# Designing a minibinder for an IrrE N-terminal-like domain-containing protein

The target is an IrrE N-terminal-like domain-containing protein.

Target sequence: MSFQYLFRQMHGYRVLPMANDEIERVAMRTAKVLGFTRQNRKKPAVILEQLSRVVTLDVLSDNEWEEVTLNLTKGHFSPADMTIRVPERTYHAACLGEHDALEIILHELGHMVLMHQSLLHKADKLLAQCEDPEWQADTFAEIILMGMGYNTKQLSFDFNEKRLDML

Starting binder: MSRIRYGAGLGGMTIEERHERVKRILETASRILADNPALMALFIRNFAETYPDDPEIQAVVREFRRENERRVRAQRRRARR

Folding the sequences together gives this model.
Amino acid sequence: MSFQYLFRQMHGYRVLPMANDEIERVAMRTAKVLGFTRQNRKKPAVILEQLSRVVTLDVLSDNEWEEVTLNLTKGHFSPADMTIRVPERTYHAACLGEHDALEIILHELGHMVLMHQSLLHKADKLLAQCEDPEWQADTFAEIILMGMGYNTKQLSFDFNEKRLDML
Amino acid sequence: MSRIRYGAGLGGMTIEERHERVKRILETASRILADNPALMALFIRNFAETYPDDPEIQAVVREFRRENERRVRAQRRRARR
């Protein structure tokens, strides 16, 4: 979860609403275009290389990450330079194909693809889930991971088995 | 594992590298967002506003904006059928 978006939620900022099916269409097309597929799950370094077609992936040492972020966030996307930043522990785990590390990176990719920086606006009322940029980015990441054949976390059990088979 | 993947973002590239990178990003984003021209319009505007004095980027932006407008018109035709 990105700290900058969480901070903005706490001050009443939100993004324009997206329903689950809208996020699904964008996420599934992202996976198709970038090759985030069940077959390529066997080669996670190839998956990370495909990110370069739309973002730069910048890996900080774990010490640099702590100095800059105080470990308050697990990843970061900067739209100014189209760069996703993560600590080296996350990059290493993602290269091994570990679900939680890939989820961090795909979550930040979700902020980029869904243009969350450009859609933020202040609102007078409580945040609905479909207006929450962190929920949208989590949903984006989960759809892609399920298409690659990962099981979702225990708390997000998914009964739609055909999406797992399609990617 | 080595830590500077691609060394620099868009701001650290030579002008020619930036032009190719921006074009490649927009080409890929156009495929990803083929069914969401509203989000694609925001992508295009982001580059137009980031590089207002770069005539090659502005020309690329105009090409992608024109294609995205065709997609909007095609969507409207399908909805009005």

Every structure and every shift in binding described here is a computed prediction, unconfirmed by measurement.

## Step 1: I32->L

Binder I32, in helix 1, rests against target T30 and V33. Should we worry that I32->L might wreck binding?

Prediction: Binding is expected to worsen, so I32 stays. Leucine reaches the same two residues, and the contacts do not explain the loss. Isoleucine's branching may simply fit better.

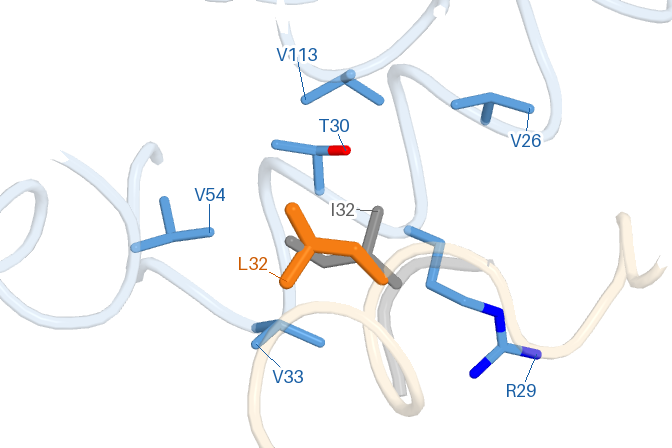
I32->L near target T30 and V33, with the old side chain gray, the new one orange and target residues blue. In every panel, a dashed line is a polar contact in that particular model; the discussion ignores those that don't recur across predictions.

## Step 2: I32->E

Would I32->E, at that same contact with target T30 and V33, be preferred over the working design?

Prediction: No, the working design is predicted to bind far better. The variant cannot be placed reliably on the target. A charge is probably costly on this largely nonpolar patch.

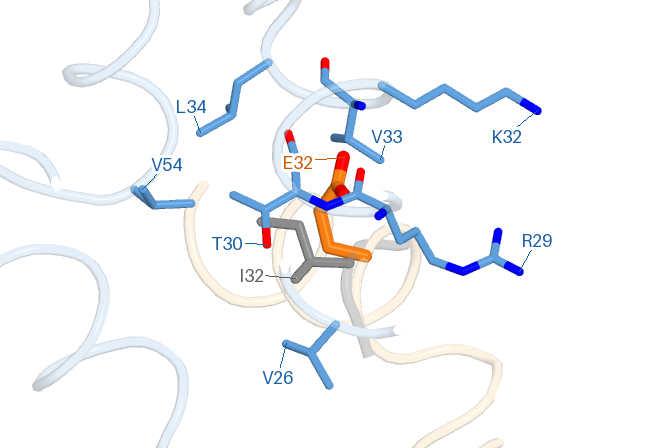
I32->E, overlaid on the earlier pose, near target T30, V33 and L34.

## Step 3: A34->D

Binder A34, in the loop after helix 1, touches target R29. Can A34->D out-bind the working design?

Prediction: No, the computed result is a tie, and A34 stays. Aspartate forms a salt bridge with target R29, but binder R21 loses its hydrogen bonds to the target backbone, perhaps cancelling the gain.

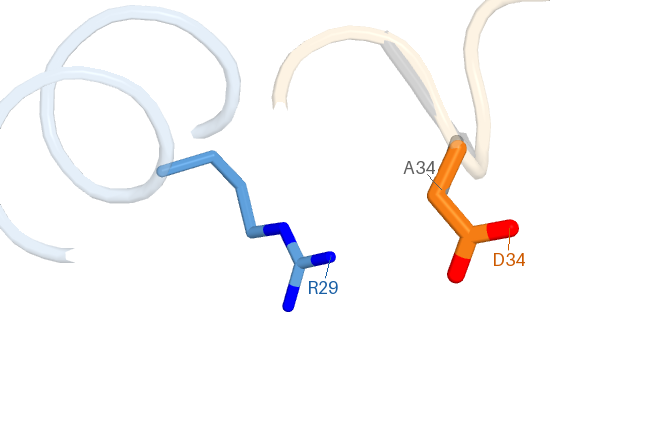
A34->D beside target R29.

## Step 4: Y6->L

Binder Y6, in the N-terminal loop, only grazes target E49, S52 and T56. Does Y6->L improve, impair or maintain binding?

Prediction: It likely improves binding, and L6 joins the working design. Leucine nestles against target L48 and L57 and makes a backbone-to-backbone hydrogen bond with the latter, which may anchor the loop.

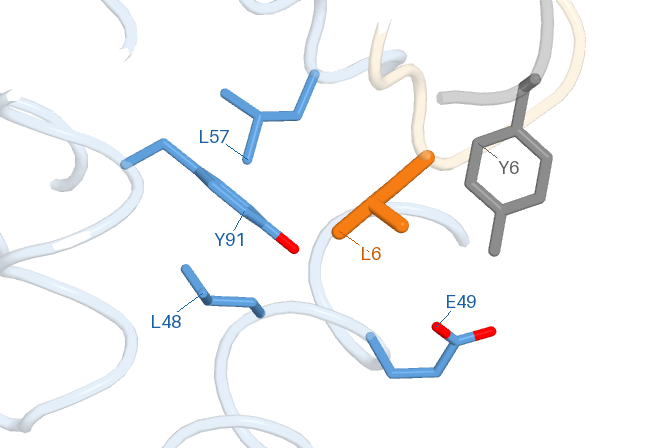
Y6->L near target L48 and L57, with the old binder overlaid on the new pose.

## Step 5: L6->R

Binder L6 now lies against target L48 and L57. Is there reason to fear L6->R?

Prediction: No, modelled binding is about unchanged, and L6 stays. Arginine trades those contacts for a salt bridge with target D58, while neighboring binder residues change partners. The loop seems to have more than one way to attach.

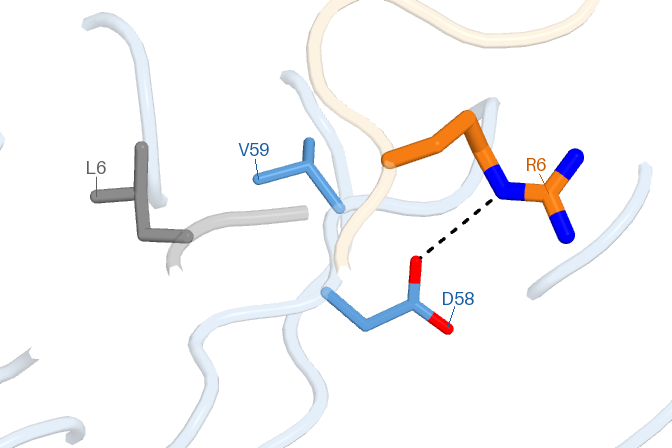
L6->R near target D58 and V59, with the old binder overlaid on the new pose.

## Step 6: R21->Q

Binder R21, in helix 1, hydrogen-bonds to the backbone of target S52 and V55. Would R21->Q be the better choice?

Prediction: No, the working design is expected to bind better and keeps R21. Glutamine merely brushes target S52, probably lacking the reach to make both bonds.

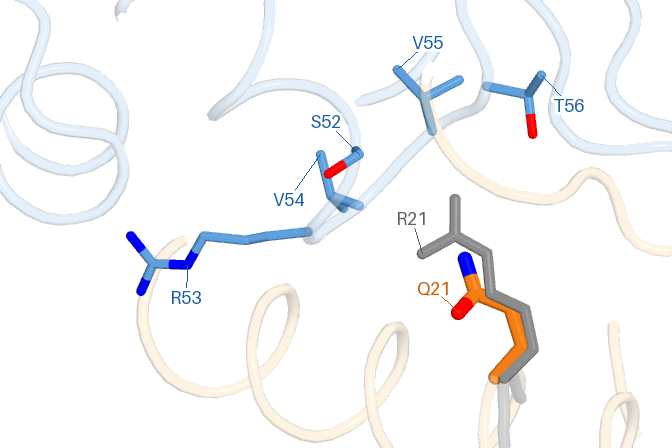
R21->Q near target S52 and V55.

## Step 7: F43->H

Binder F43, in helix 2, sits among target M82, M112 and M115. Can F43->H beat the working design?

Prediction: Yes, it is predicted to bind better, and H43 is carried forward. Histidine touches target M112, V113 and M115 and hydrogen-bonds to the backbone of the first two. It likely satisfies polar backbone groups within an otherwise greasy site.

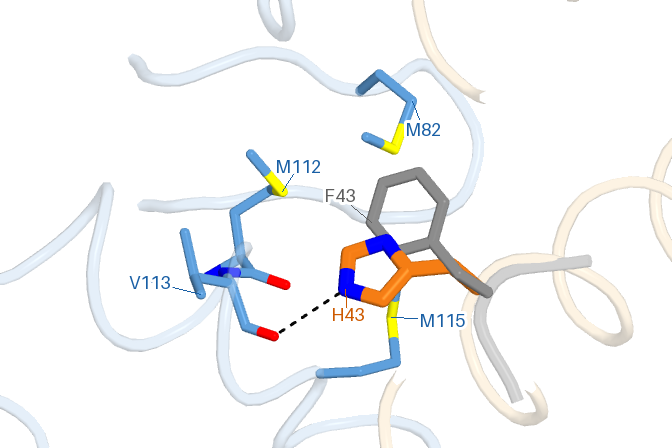
F43->H among target M82, M112, V113 and M115.

## Step 8: R5->K

Binder R5, in the N-terminal loop, touches target T56 and forms a salt bridge with target D58. Does R5->K strengthen, weaken or preserve binding?

Prediction: It likely preserves binding, and R5 stays. Lysine touches both residues without the salt bridge, suggesting that this bridge contributes little.

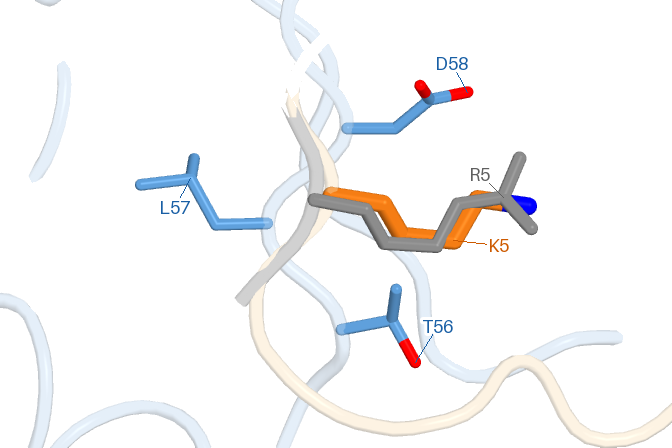
R5->K near target T56 and D58.

## Step 9: G7->N

Binder G7, in the same loop, skims target S52 and T56. Should G7->N worry us?

Prediction: No, it seems to leave computed binding alone, and G7 stays. Asparagine hydrogen-bonds to target T56 and the backbone of target S52. Losses elsewhere, including binder R21's bond to target V55, may offset this.

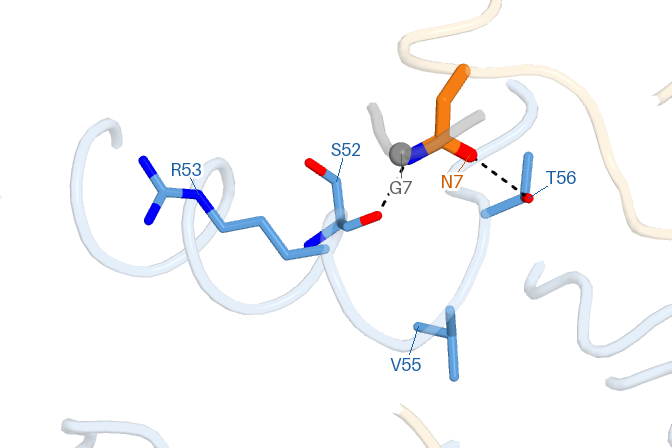
G7->N near target S52 and T56.

## Step 10: H43->W

Binder H43 bonds to the backbone of target M112 and V113. Would H43->W be preferred for engaging the target?

Prediction: No, the working design is predicted to bind better, so H43 stays. Tryptophan contacts target M82, M112 and M115 but keeps only the bond to target V113. As with phenylalanine, a larger ring seems less suitable than a compact one making both bonds.

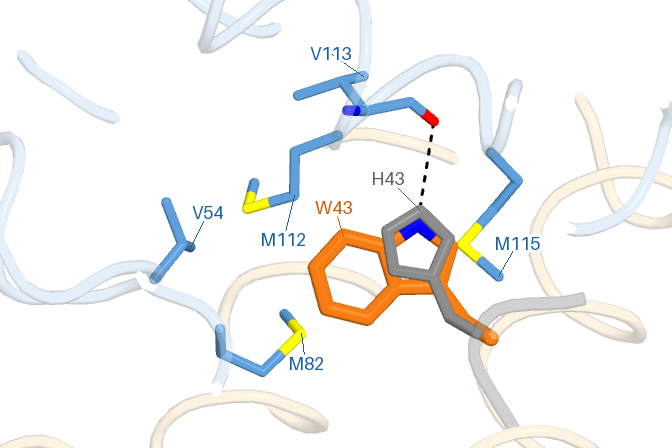
H43->W among target M82, M112, V113 and M115.

## Step 11: R3->P/R5->E/N36->F

In the binder's N-terminal loop, R3 and R5 both form salt bridges with target D58, and R3 lies near the like-charged target R85. Binder N36, between helices 1 and 2, hardly reaches target M18 and V26. Can R3->P/R5->E/N36->F out-bind the working design?

Prediction: Yes, modelled binding improves, and all three changes are kept. Binder F36 lies against target M18, E22, R25 and V26, while P3 has no lasting contact and E5 only grazes target R85. The pose shifts, and binder L10 gains a backbone hydrogen bond with target D81. The new aromatic contact is a plausible cause, but no change is tested alone.

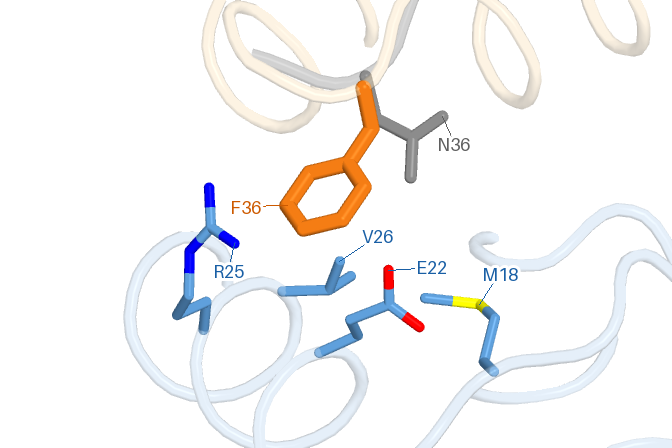
N36->F near target M18, E22, R25 and V26.

## Step 12: P3->R/I4->F/V60->I

Binder P3 and I4, in the N-terminal loop, and V60, in helix 3, have no stable hold on the target. Does P3->R/I4->F/V60->I improve, impair or maintain binding?

Prediction: It likely maintains binding, and none of the changes is kept. Binder R3 forms salt bridges with target D58 and E64 but approaches the positive target R85. Binder F4 meets target W65, V68, T69, H76 and R85, while binder I60 finds no partner. The added contacts do not explain the tie.

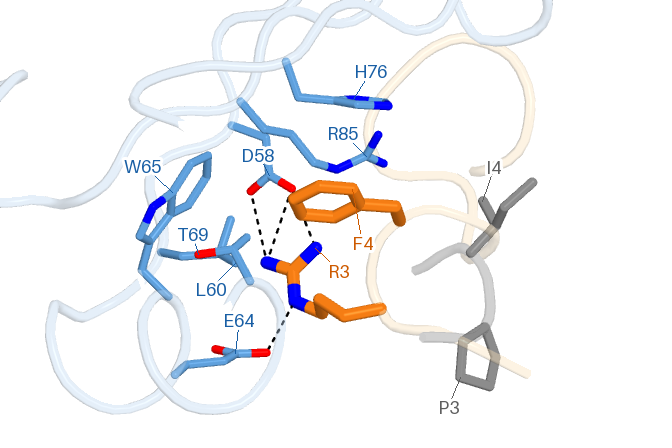
P3->R/I4->F near target D58, E64, W65 and R85, with the old binder overlaid on the new pose.

## Step 13: D35->E

Binder D35, in the loop after helix 1, has no consistent target contact in the working design. Should we fear that D35->E spoils binding?

Prediction: No, binding is expected to hold steady, and D35 stays. Glutamate only just reaches target R25, probably too lightly to matter.

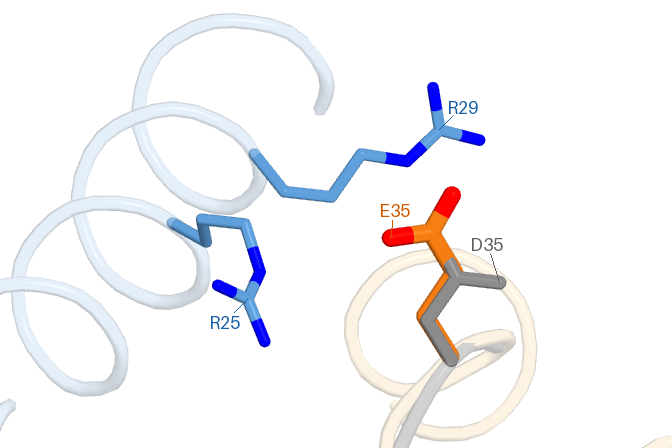
D35->E near target R25 and R29.

## Step 14: L33->Y

Binder L33, at the end of helix 1, lightly touches target V26 and V113. Would L33->Y be favored over the working design?

Prediction: No, computed binding is far worse, so L33 stays. Tyrosine presses on target V113 and hydrogen-bonds to its backbone, but the pose shifts and binder F36 loses target M18 and E22. The larger ring may pry the neighboring contacts apart.

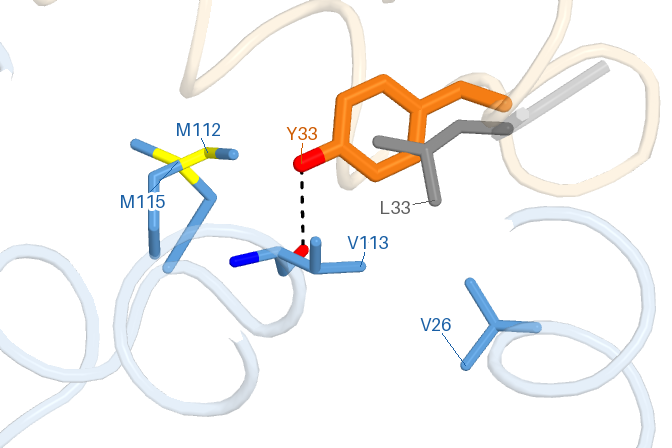
L33->Y near target V26 and V113.

## Step 15: I4->F

Binder I4, in the N-terminal loop, has no regular partner on the target. Can I4->F alone out-bind the working design?

Prediction: No, it is predicted to tie, and I4 stays. Phenylalanine contacts target L60, W65, V68, T69, H76 and R85. The contacts do not explain the tie, though pinning down a flexible tail may cost as much as it gains.

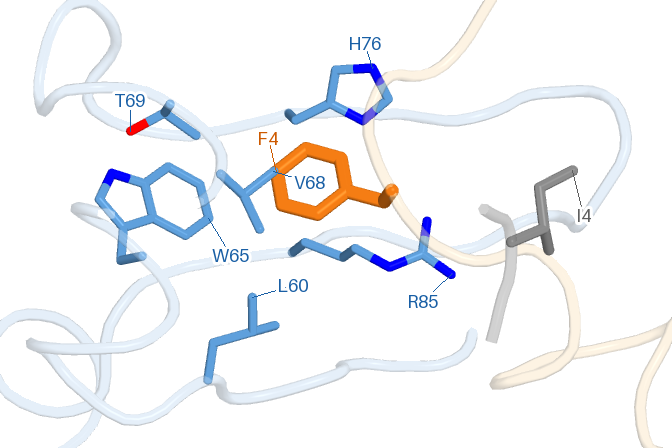
I4->F near target W65, V68 and H76, with the old binder overlaid on the new pose.

## The resulting design

The best design comes from step 11 and carries R3->P/R5->E/Y6->L/N36->F/F43->H. It is predicted to bind far better than the start, with a confidently modelled interface.

Final binder: MSPIELGAGLGGMTIEERHERVKRILETASRILADFPALMALHIRNFAETYPDDPEIQAVVREFRRENERRVRAQRRRARR

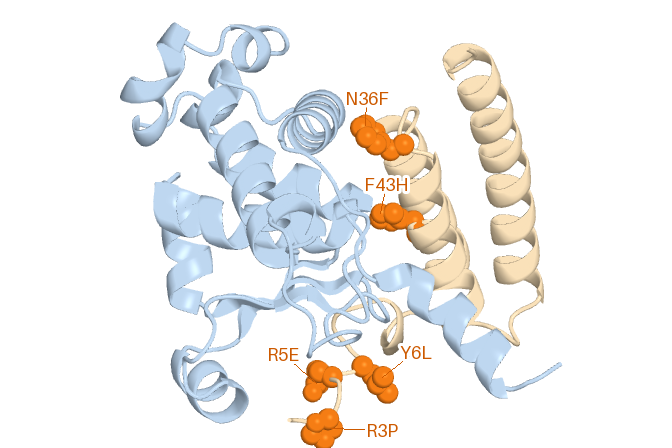
The final complex, with the target pale blue, the binder pale orange and side chains that differ from the start as orange spheres.

## What this target wants from a binder

The predictions favor a largely nonpolar interface secured by hydrogen bonds to the target's backbone. In binder helix 1, they favor isoleucine at 32, against target T30 and V33, and a long hydrogen-bond donor, arginine, at 21. In helix 2, they prefer a compact polar ring, histidine, at 43, bonding to target M112 and V113.

Binder L10, I25 and F47 gather around target M82, and binder L39 and L42 meet target L16, though none of these is varied. An aromatic ring at binder 36 covers target M18 and V26, with support only from a combined change. At binder 6, leucine is favored over tyrosine and matched by arginine, although it is not among the final pose's main contacts.

The predictions argue most strongly against glutamate at binder 32 and tyrosine at 33, and also against leucine at 32, glutamine at 21 and larger rings at 43. Extra salt bridges from the loops and extra contacts at binder 4 bring no predicted gain.